Fitting a small binder to a PAS domain

How does a small protein hold on to a surface that is part oily, part charged and part bare backbone? Nonpolar side chains need to fit together, while polar groups that give up their water need new partners. This is the problem posed by a PAS domain-containing protein from the Patescibacteria group, where the site spans helices, strands and loops.

Target sequence: MAEDTHHEHLIKELTQLLEPVLTGSPQAVYLYLDDTHKACNQKFADLIGYTSPEEWVANENPIDDVDEEDQERTVKAYMNASTNLKASEEKINLVKKDGEKISVEVIFVPLSYRNEIFVLHFIERR

Starting binder: LKNRVRINPGDKGGVPTDEIVEDGKEFFKDPDVSENAKRPVAFVFAVMFPDNPDEELKELIREALQ

The predicted pose of the binder on its target:
């Protein structure tokens, strides 16, 4: 409870600080701390077939947005970013809300904020 | 992408620490880091550290954003 409330404040604060990135990027972008504390721009919601960022944020199993064959590689890239603070690039398939698979390139960018590691994901369709 | 990138917005001061500057320079200078990866990282640096005094890092960011 208290830790979730703290993480809720952190994601909200960091999203506000990153507003120029979220709104100004030509790419789909999402920010991730954990499955229940995340944010994205409208371009990302559109890319994977959600109506709004809020609808995507409500999905507590975002790994399901990644094609099953690419899930392990995606988790490894996330872990490398969050643990080793290394940016990386992966070519994977995502699964839209309607089940359509799309090919994308994802750039993982770690951020340290208030002793937590967040990962920004910049996504472009291939 | 091999090099570490350290980004800490902190208290919104807009000035990166020496560690952030040093890691950023190594990242942007690394020939094994793709231009596709450098561009979004440069965008984040530009947004988070608008008061960065380091001229070399400024130039690397500008080049990556082109």
């Amino acid at each position: 409870m208290a830790e979730d409330t703290h993480h809720e404040h952190l994601i909200k604060e960091l999203t506000q600080l990153l507003e120029p990135v979220l709104t100004g990027s030509p790419q789909a972008v999402y920010l991730y701390l954990d499955d229940t504390h995340k944010a994205c721009n409208q371009k990302f919601a559109d890319l994977i077939g959600y109506t709004s960022p809020e609808e995507w944020v409500a999905n507590e199993n975002p790994i399901d947005d990644v094609d099953e064959e690419d899930q392990e590689r995606t988790v490894k890239a996330y872990m490398n970013a969050s643990t080793n603070l290394k940016a990386s690039e992966e070519k994977i398939n995502l699964v839209k809300k309607d089940g359509e698979k799309i090919s994308v390139e994802v750039i993982f960018v770690p951020l340290s904020y208030r002793n937590e590691i967040f990962v920004l994901h910049f996504i472009e369709r291939r | 992408l091999k090099n570490r990138v350290r980004i800490n917005p902190g208290d919104k001061g807009g000035v990166p620490t020496d560690e952030i500057v040093e890691d950023g320079k190594e990242f942007f200078k690394d020939p094994d880091v793709s231009e596709n990866a450098k561009r979004p990282v440069a965008f984040v640096f530009a947004v988070m550290f608008p008061d960065n005094p380091d001229e070399e890092l400024k130039e690397l960011i500008r080049e990556a954003l082109q």

The 66-residue minibinder reaches the site mainly through its N-terminal loop and its second helix. All structures and effects on binding here come from computer modelling, and none has been measured. Each design is compared with the template, the best binder up to that point. Substitutions are always in the binder.

1. Q: Met48, in the second helix, rests against target Leu17 and Leu18. What does Met48Leu do?

A: It is predicted to bind better, and it becomes the template. Leu48 keeps the contact with Leu18, while binder Pro9 now reaches Leu17. Leucine is less flexible than methionine and may pay less to settle against this nonpolar patch.

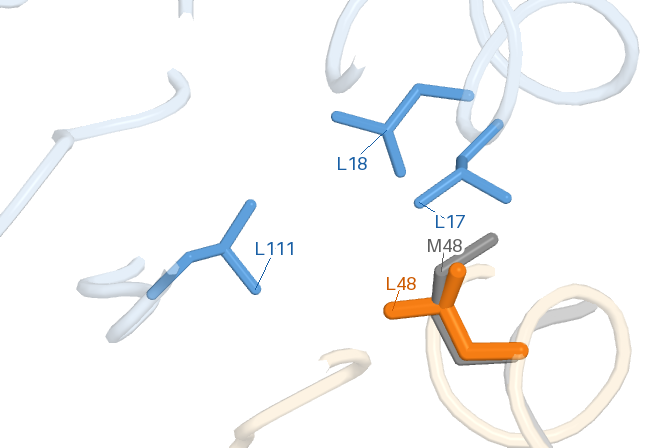
Met48Leu beside target Leu17, Leu18 and Leu111, with the old side chain gray, the new one orange and target residues blue. Dashes in these pictures mark polar contacts in a single prediction; the discussion ignores those that don't recur across predictions.

2. Q: Ser34, in a loop, hydrogen-bonds to target Glu89, and Val44, in the second helix, touches target Phe122. How does Ser34Arg/Val44Leu fare?

A: It ranks far worse. The model cannot place the binder with confidence, so there are no new contacts to interpret. Either larger side chain could be crowding the interface.

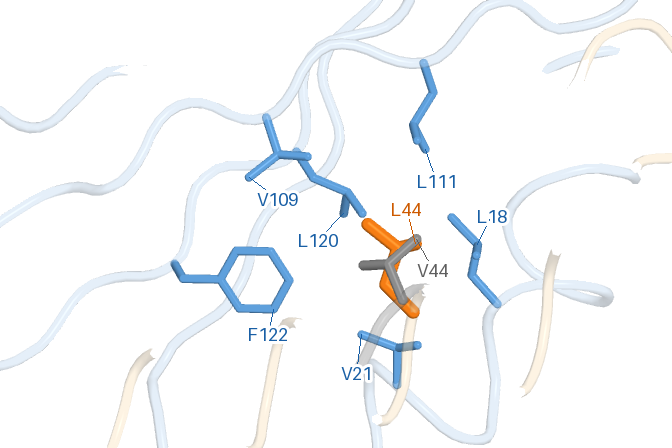
Val44Leu with target Leu18, Val21, Val109, Leu111, Leu120 and Phe122.

3. Q: Pro40, in the second helix, lies against target Ile107 and Phe122. What happens with Pro40Phe?

A: The substitution is expected to reduce affinity sharply. The ring keeps both contacts and adds target Gln27, and binder Arg39 forms a salt bridge with target Glu124, although binder Ala37 loses Ile107. These contacts do not explain so large a drop.

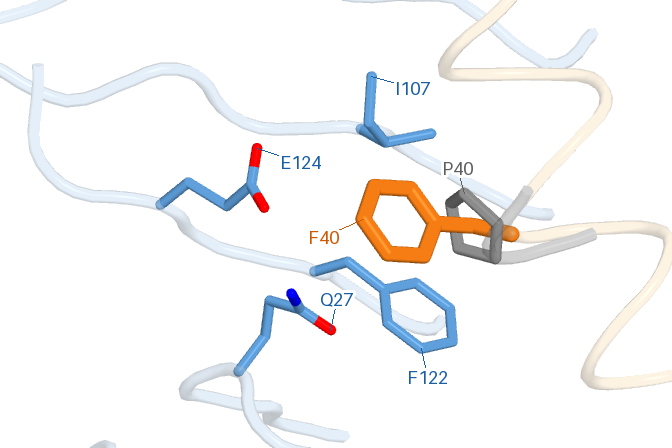
Pro40Phe with target Gln27, Ile107, Phe122 and Glu124.

4. Q: In the same helix, Asn36 hydrogen-bonds to target Glu105 and Val47 meets target Pro20 and Val21. What about Asn36Lys/Val47Leu?

A: The pair is predicted to be very damaging. Lys36 forms a salt bridge with Glu105 and touches target Glu89, Leu47 keeps the valine's partners, and binder Asn3 gains target Lys86. The cause is unclear, though an exposed salt bridge often gains little over leaving both charges in water.

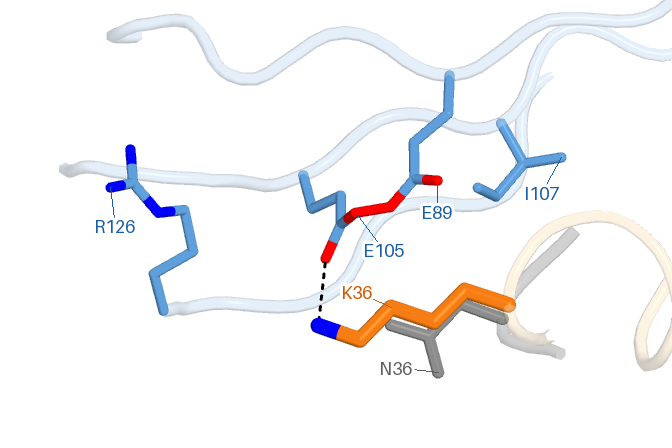
Asn36Lys with target Glu89, Glu105, Ile107 and Arg126.

5. Q: Arg39, also in the second helix, has no lasting contact with the target. Does Arg39Gln matter?

A: This design is predicted to bind worse. Gln39 finds no steady partner either. Perhaps the positive charge helps at a distance, since target Glu124 is nearby.

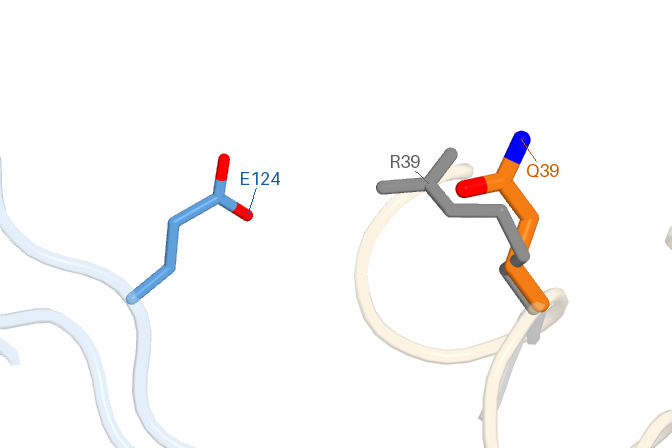
Arg39Gln and target Glu124.

6. Q: Phe27, in the first helix, leans on target Ala87. What is the effect of Phe27Met?

A: Predicted affinity falls steeply. Met27 makes no consistent target contact, and binder Val5 loses target Pro110. The rigid ring may both cover Ala87 and brace the binder's N-terminal loop.

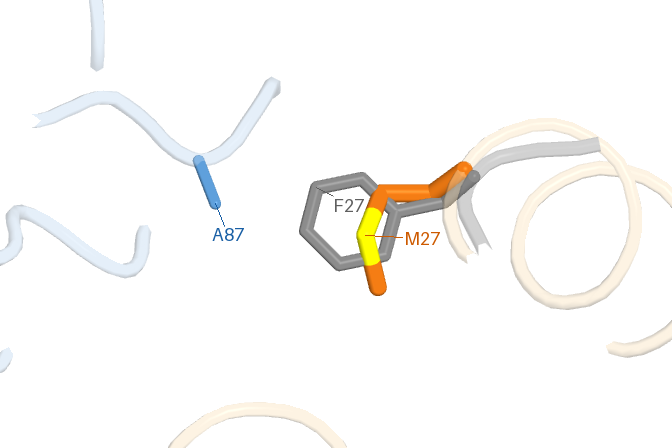
Phe27Met and target Ala87.

7. Q: Val41, in the second helix, sits against target Val109. How does Val41Ile compare?

A: It ranks worse. Ile41 still meets Val109 and binder Val44 gains target Val21, but binder Phe27 loses Ala87. The extra carbon may nudge the binder away from a fit that is already snug.

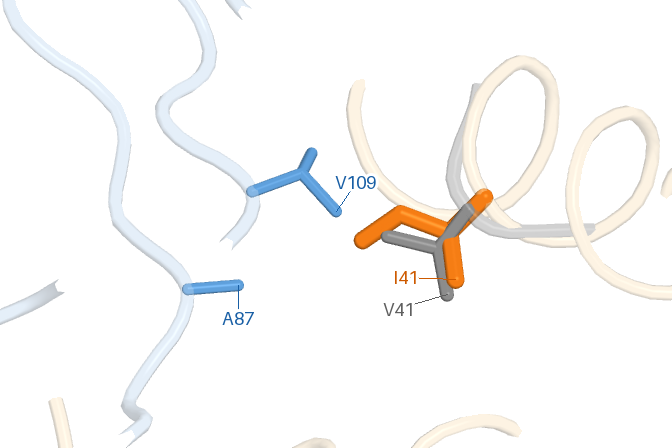
Val41Ile with target Ala87 and Val109.

8. Q: In the N-terminal loop, Lys2 grazes target Lys86, while Ile7 touches target Leu111 and shares a backbone hydrogen bond with target Ser112. What does Lys2Glu/Ile7Leu do?

A: It is expected to reduce affinity. Glu2 lies against Lys86, Leu7 keeps both interactions, and binder Pro9 and Val44 gain target Leu111 and Leu120, respectively. Isoleucine's branching close to the backbone may better suit an extended chain, but Glu2 could equally be responsible.

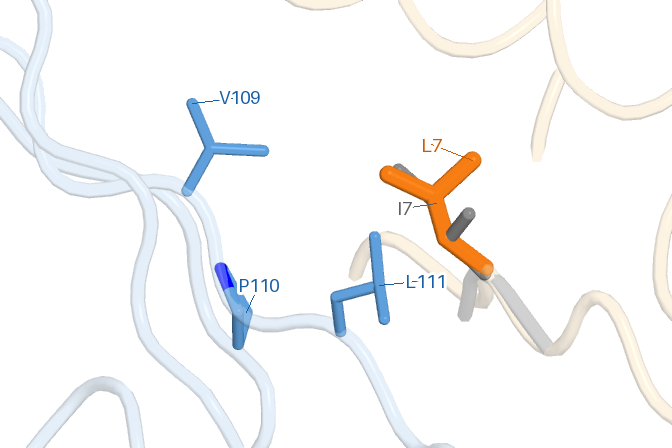
Ile7Leu with target Val109, Pro110 and Leu111.

9. Q: Val5, in that loop, touches target Pro110 and makes a backbone hydrogen bond with target Leu85, while Ile7 engages Leu111 and Ser112. How does Val5Met/Ile7Lys fare?

A: The design is predicted to bind much worse. The binder shifts, and Met5 only skims target residues 110 to 112, without the Leu85 bond. Lys7 keeps its backbone bond but loses Leu111, and binder Asn8 and Pro9 lose Ser112 and Leu17, respectively. Long, flexible side chains probably anchor this loop poorly.

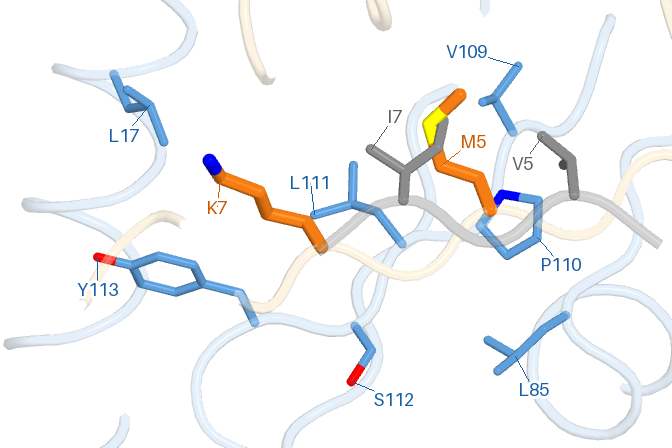
Val5Met/Ile7Lys with target Leu17, Leu85 and Val109 through Tyr113.

10. Q: Lys2 lightly brushes target Lys86, and Val44 contacts target Phe122. What comes of Lys2Gln/Val44Ile?

A: The pair ranks worse. Gln2 remains peripheral, while Ile44 reaches target Val109 and Leu120 as well as Phe122. Touching more need not mean fitting better, though the lost charge at position 2 may also count.

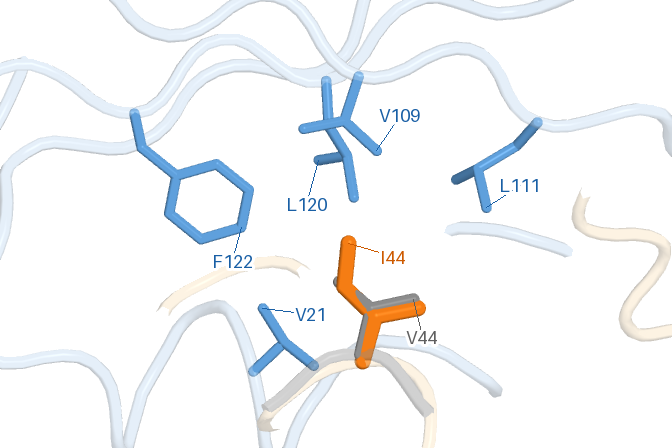
Val44Ile with target Val21, Val109, Leu111, Leu120 and Phe122.

11. Q: Ile7 engages target Leu111 and Ser112, and Leu48 rests on target Leu18. What happens with Ile7Val/Leu48Met?

A: A large loss of affinity is predicted. Met48 touches Leu17 and Leu18. Val7 meets target Leu111 and Tyr113 but lacks the Ser112 backbone bond, and binder Val5 and Asn8 lose Pro110 and Ser112, respectively. A loosened loop probably compounds the reversal of the first substitution.

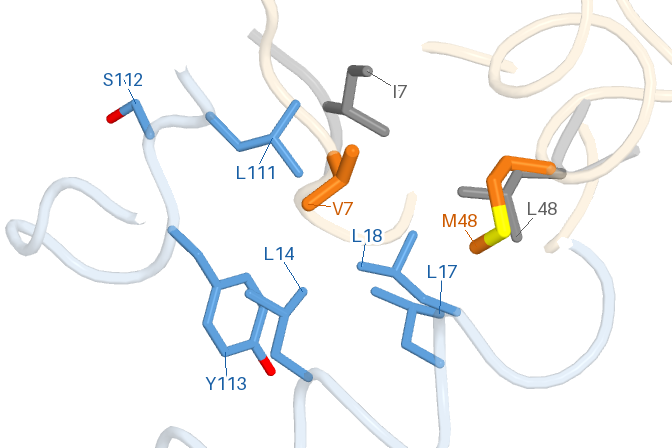
Ile7Val/Leu48Met with target Leu14, Leu17, Leu18, Leu111, Ser112 and Tyr113, with the old binder overlaid on the new pose.

12. Q: Asn8, in the N-terminal loop, touches target Ser112, and Pro40 meets target Ile107 and Phe122. What does Asn8Asp/Pro40Phe do?

A: It is expected to enhance affinity, and both substitutions enter the template. Asp8 stays on Ser112, Phe40 spans target Gln27, Ile107, Phe122 and Glu124, and binder Arg39 pairs with Glu124. Binder Ala37 loses Ile107, and Phe43 loses target Gly24. Pro40Phe alone ranked far worse, so Asp8 makes the difference in this setting, perhaps through attraction to target Arg114. Whether it would help without Phe40 is untested.

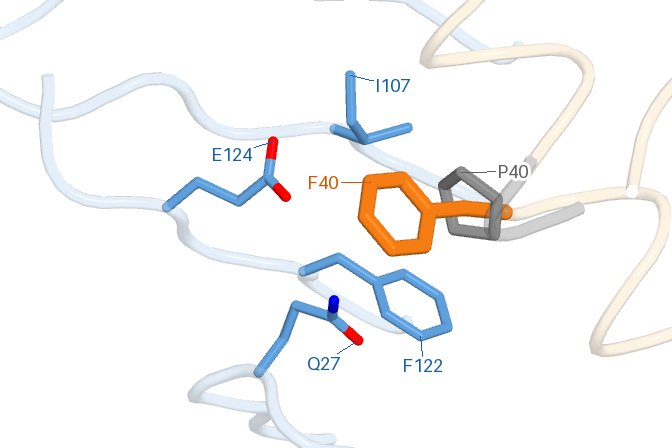
Pro40Phe with target Gln27, Ile107, Phe122 and Glu124.

13. Q: Ile7 holds target Leu111 and Ser112, and Phe27 covers target Ala87. How does Ile7Gln/Phe27Tyr compare?

A: This design ranks far worse. Gln7 gives up both partners and only brushes target Arg114, while Tyr27 hardly reaches Ala87. Binder Val44 does gain target Leu120. Both substitutions add polar groups at nonpolar contacts, so either could be costly.

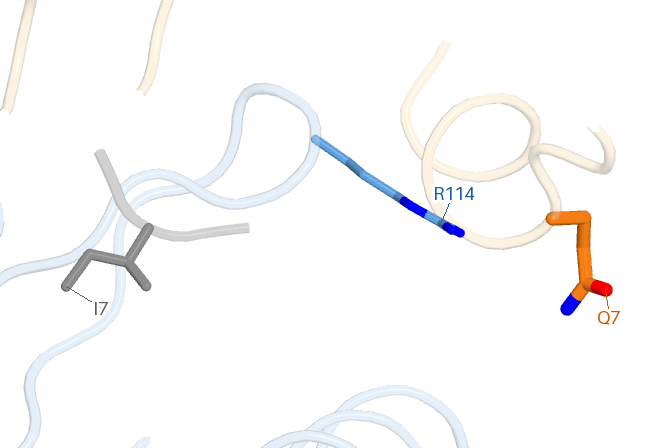
Ile7Gln and target Arg114, with the old binder overlaid on the new pose.

14. Q: Asn3, in the N-terminal loop, shares a backbone hydrogen bond with target Ala87, and Ala37, in the second helix, just grazes target Ile107. What about Asn3Gly/Ala37Ile?

A: The pair is predicted to be advantageous and joins the template. Gly3 keeps the backbone bond, which needs no side chain. Ile37 lies across target Ala87, Ser88 and Glu89, while binder Asn36 loses its hydrogen bond to Glu105. Isoleucine plausibly fills space that alanine left empty, but glycine's flexibility may contribute too.

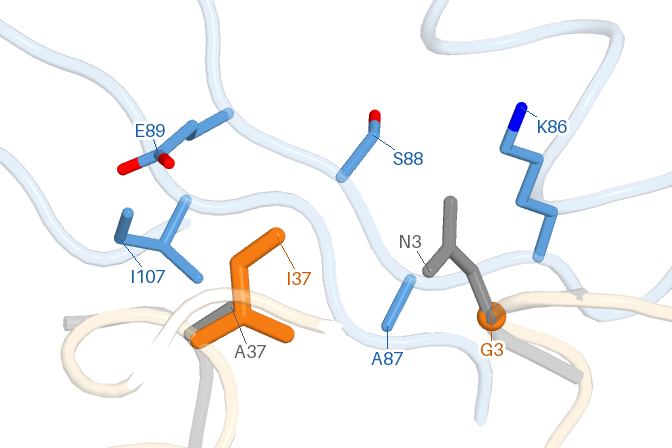
Asn3Gly/Ala37Ile with target Lys86, Ala87, Ser88, Glu89 and Ile107.

15. Q: Asp8 touches target Ser112, and Leu48 now contacts both target Leu17 and Leu18. What is the effect of Asp8Leu/Leu48Met?

A: Binding is predicted to be much worse. Leu8 still meets Ser112 and binder Val44 gains Leu120, but Met48 and binder Pro9 both lack contact with Leu17. The design removes an acid and a leucine that each helped earlier, so both changes may contribute.

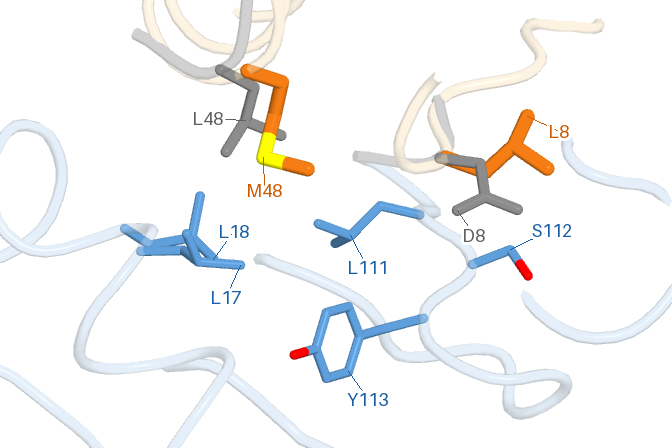
Asp8Leu/Leu48Met with target Leu17, Leu18, Leu111, Ser112 and Tyr113.

16. Q: Phe40 spans target Gln27, Ile107, Phe122 and Glu124, and its helix neighbor Phe43 touches target Val21, Ser25 and Phe122. How does Phe40Arg/Phe43Leu fare?

A: It is predicted to be tolerated, ranking about the same, and the template is unchanged. Arg40 lies along Ile107 and Phe122, hydrogen-bonds to Gln27 and takes over the Glu124 salt bridge from binder Arg39. Leu43 keeps only Val21. Arginine's nonpolar stem and charged tip seem to suit this mixed patch, possibly offsetting the smaller leucine.

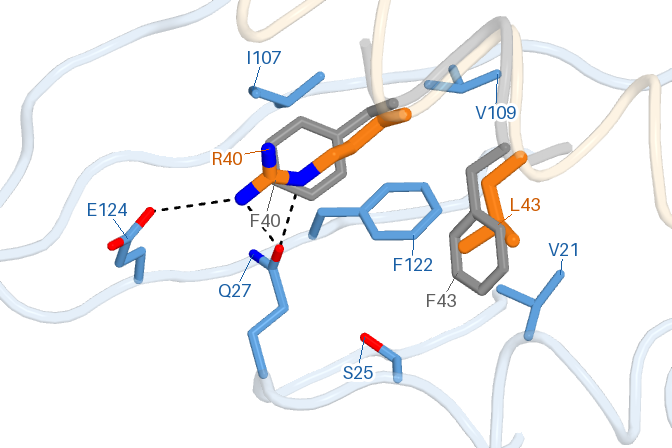
Phe40Arg/Phe43Leu with target Val21, Ser25, Gln27, Ile107, Val109, Phe122 and Glu124.

17. Q: Lys2 skims target Lys86, and Ile7 engages target Leu111 and Ser112. What does Lys2Arg/Ile7Asp do?

A: The pair is predicted to be severely damaging. Arg2 only brushes target Leu85 and Lys86, and Asp7 is left with a faint touch on Ser112. Binder Val5 loses Pro110 and its Leu85 bond, and Asp8 loses Ser112. The likelier cause is the charge introduced at a nonpolar anchor, which appears to unseat the loop.

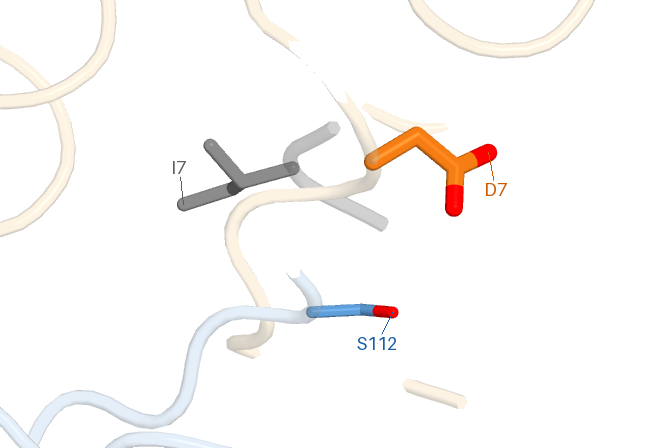
Ile7Asp and target Ser112, with the old binder overlaid on the new pose.

The best binder overall is design 14, which carries Asn3Gly/Asn8Asp/Ala37Ile/Pro40Phe/Met48Leu. It ranks far better than the start, and its interface is predicted with confidence.

Final binder: LKGRVRIDPGDKGGVPTDEIVEDGKEFFKDPDVSENIKRFVAFVFAVLFPDNPDEELKELIREALQ

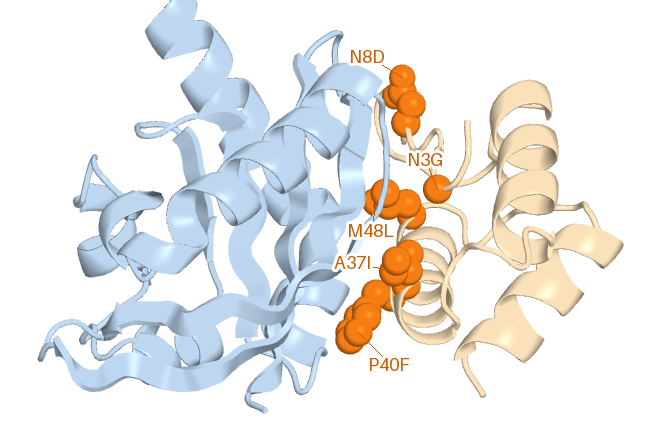
The whole final complex, with the target pale blue, the binder pale orange and side chains that differ from the start as orange spheres.

What does this target want? The predictions favor an N-terminal loop whose backbone, at binder positions 3, 5 and 7, hydrogen-bonds to target Ala87, Leu85 and Ser112. Binder Val5 and Ile7 supply branched, nonpolar side chains against target Pro110 and Leu111. Every design that replaces Ile7 ranks lower, although each carries a second substitution.

In the binder's helices, the predictions favor phenylalanine at 27 over target Ala87, isoleucine at 37 (tested with Gly3) along target residues 87 to 89, and leucine at 48 against target Leu17 and Leu18. Compact valines are preferred at 41, 44 and 47, with the clearest evidence at 41. Position 40 accepts phenylalanine alongside Asp8, or arginine in a design that also has Leu43.

Around the rim, the modelled binder pairs Arg39 with target Glu124 and Asp11 with target Arg114, and offers Ser34 and Asn36 to target Glu89. The predictions argue against polar or charged side chains at 7, methionine at 27 or 48, and extra bulk at the helix valines. They also caution against judging a substitution by its new contacts alone, or apart from the substitutions that accompany it.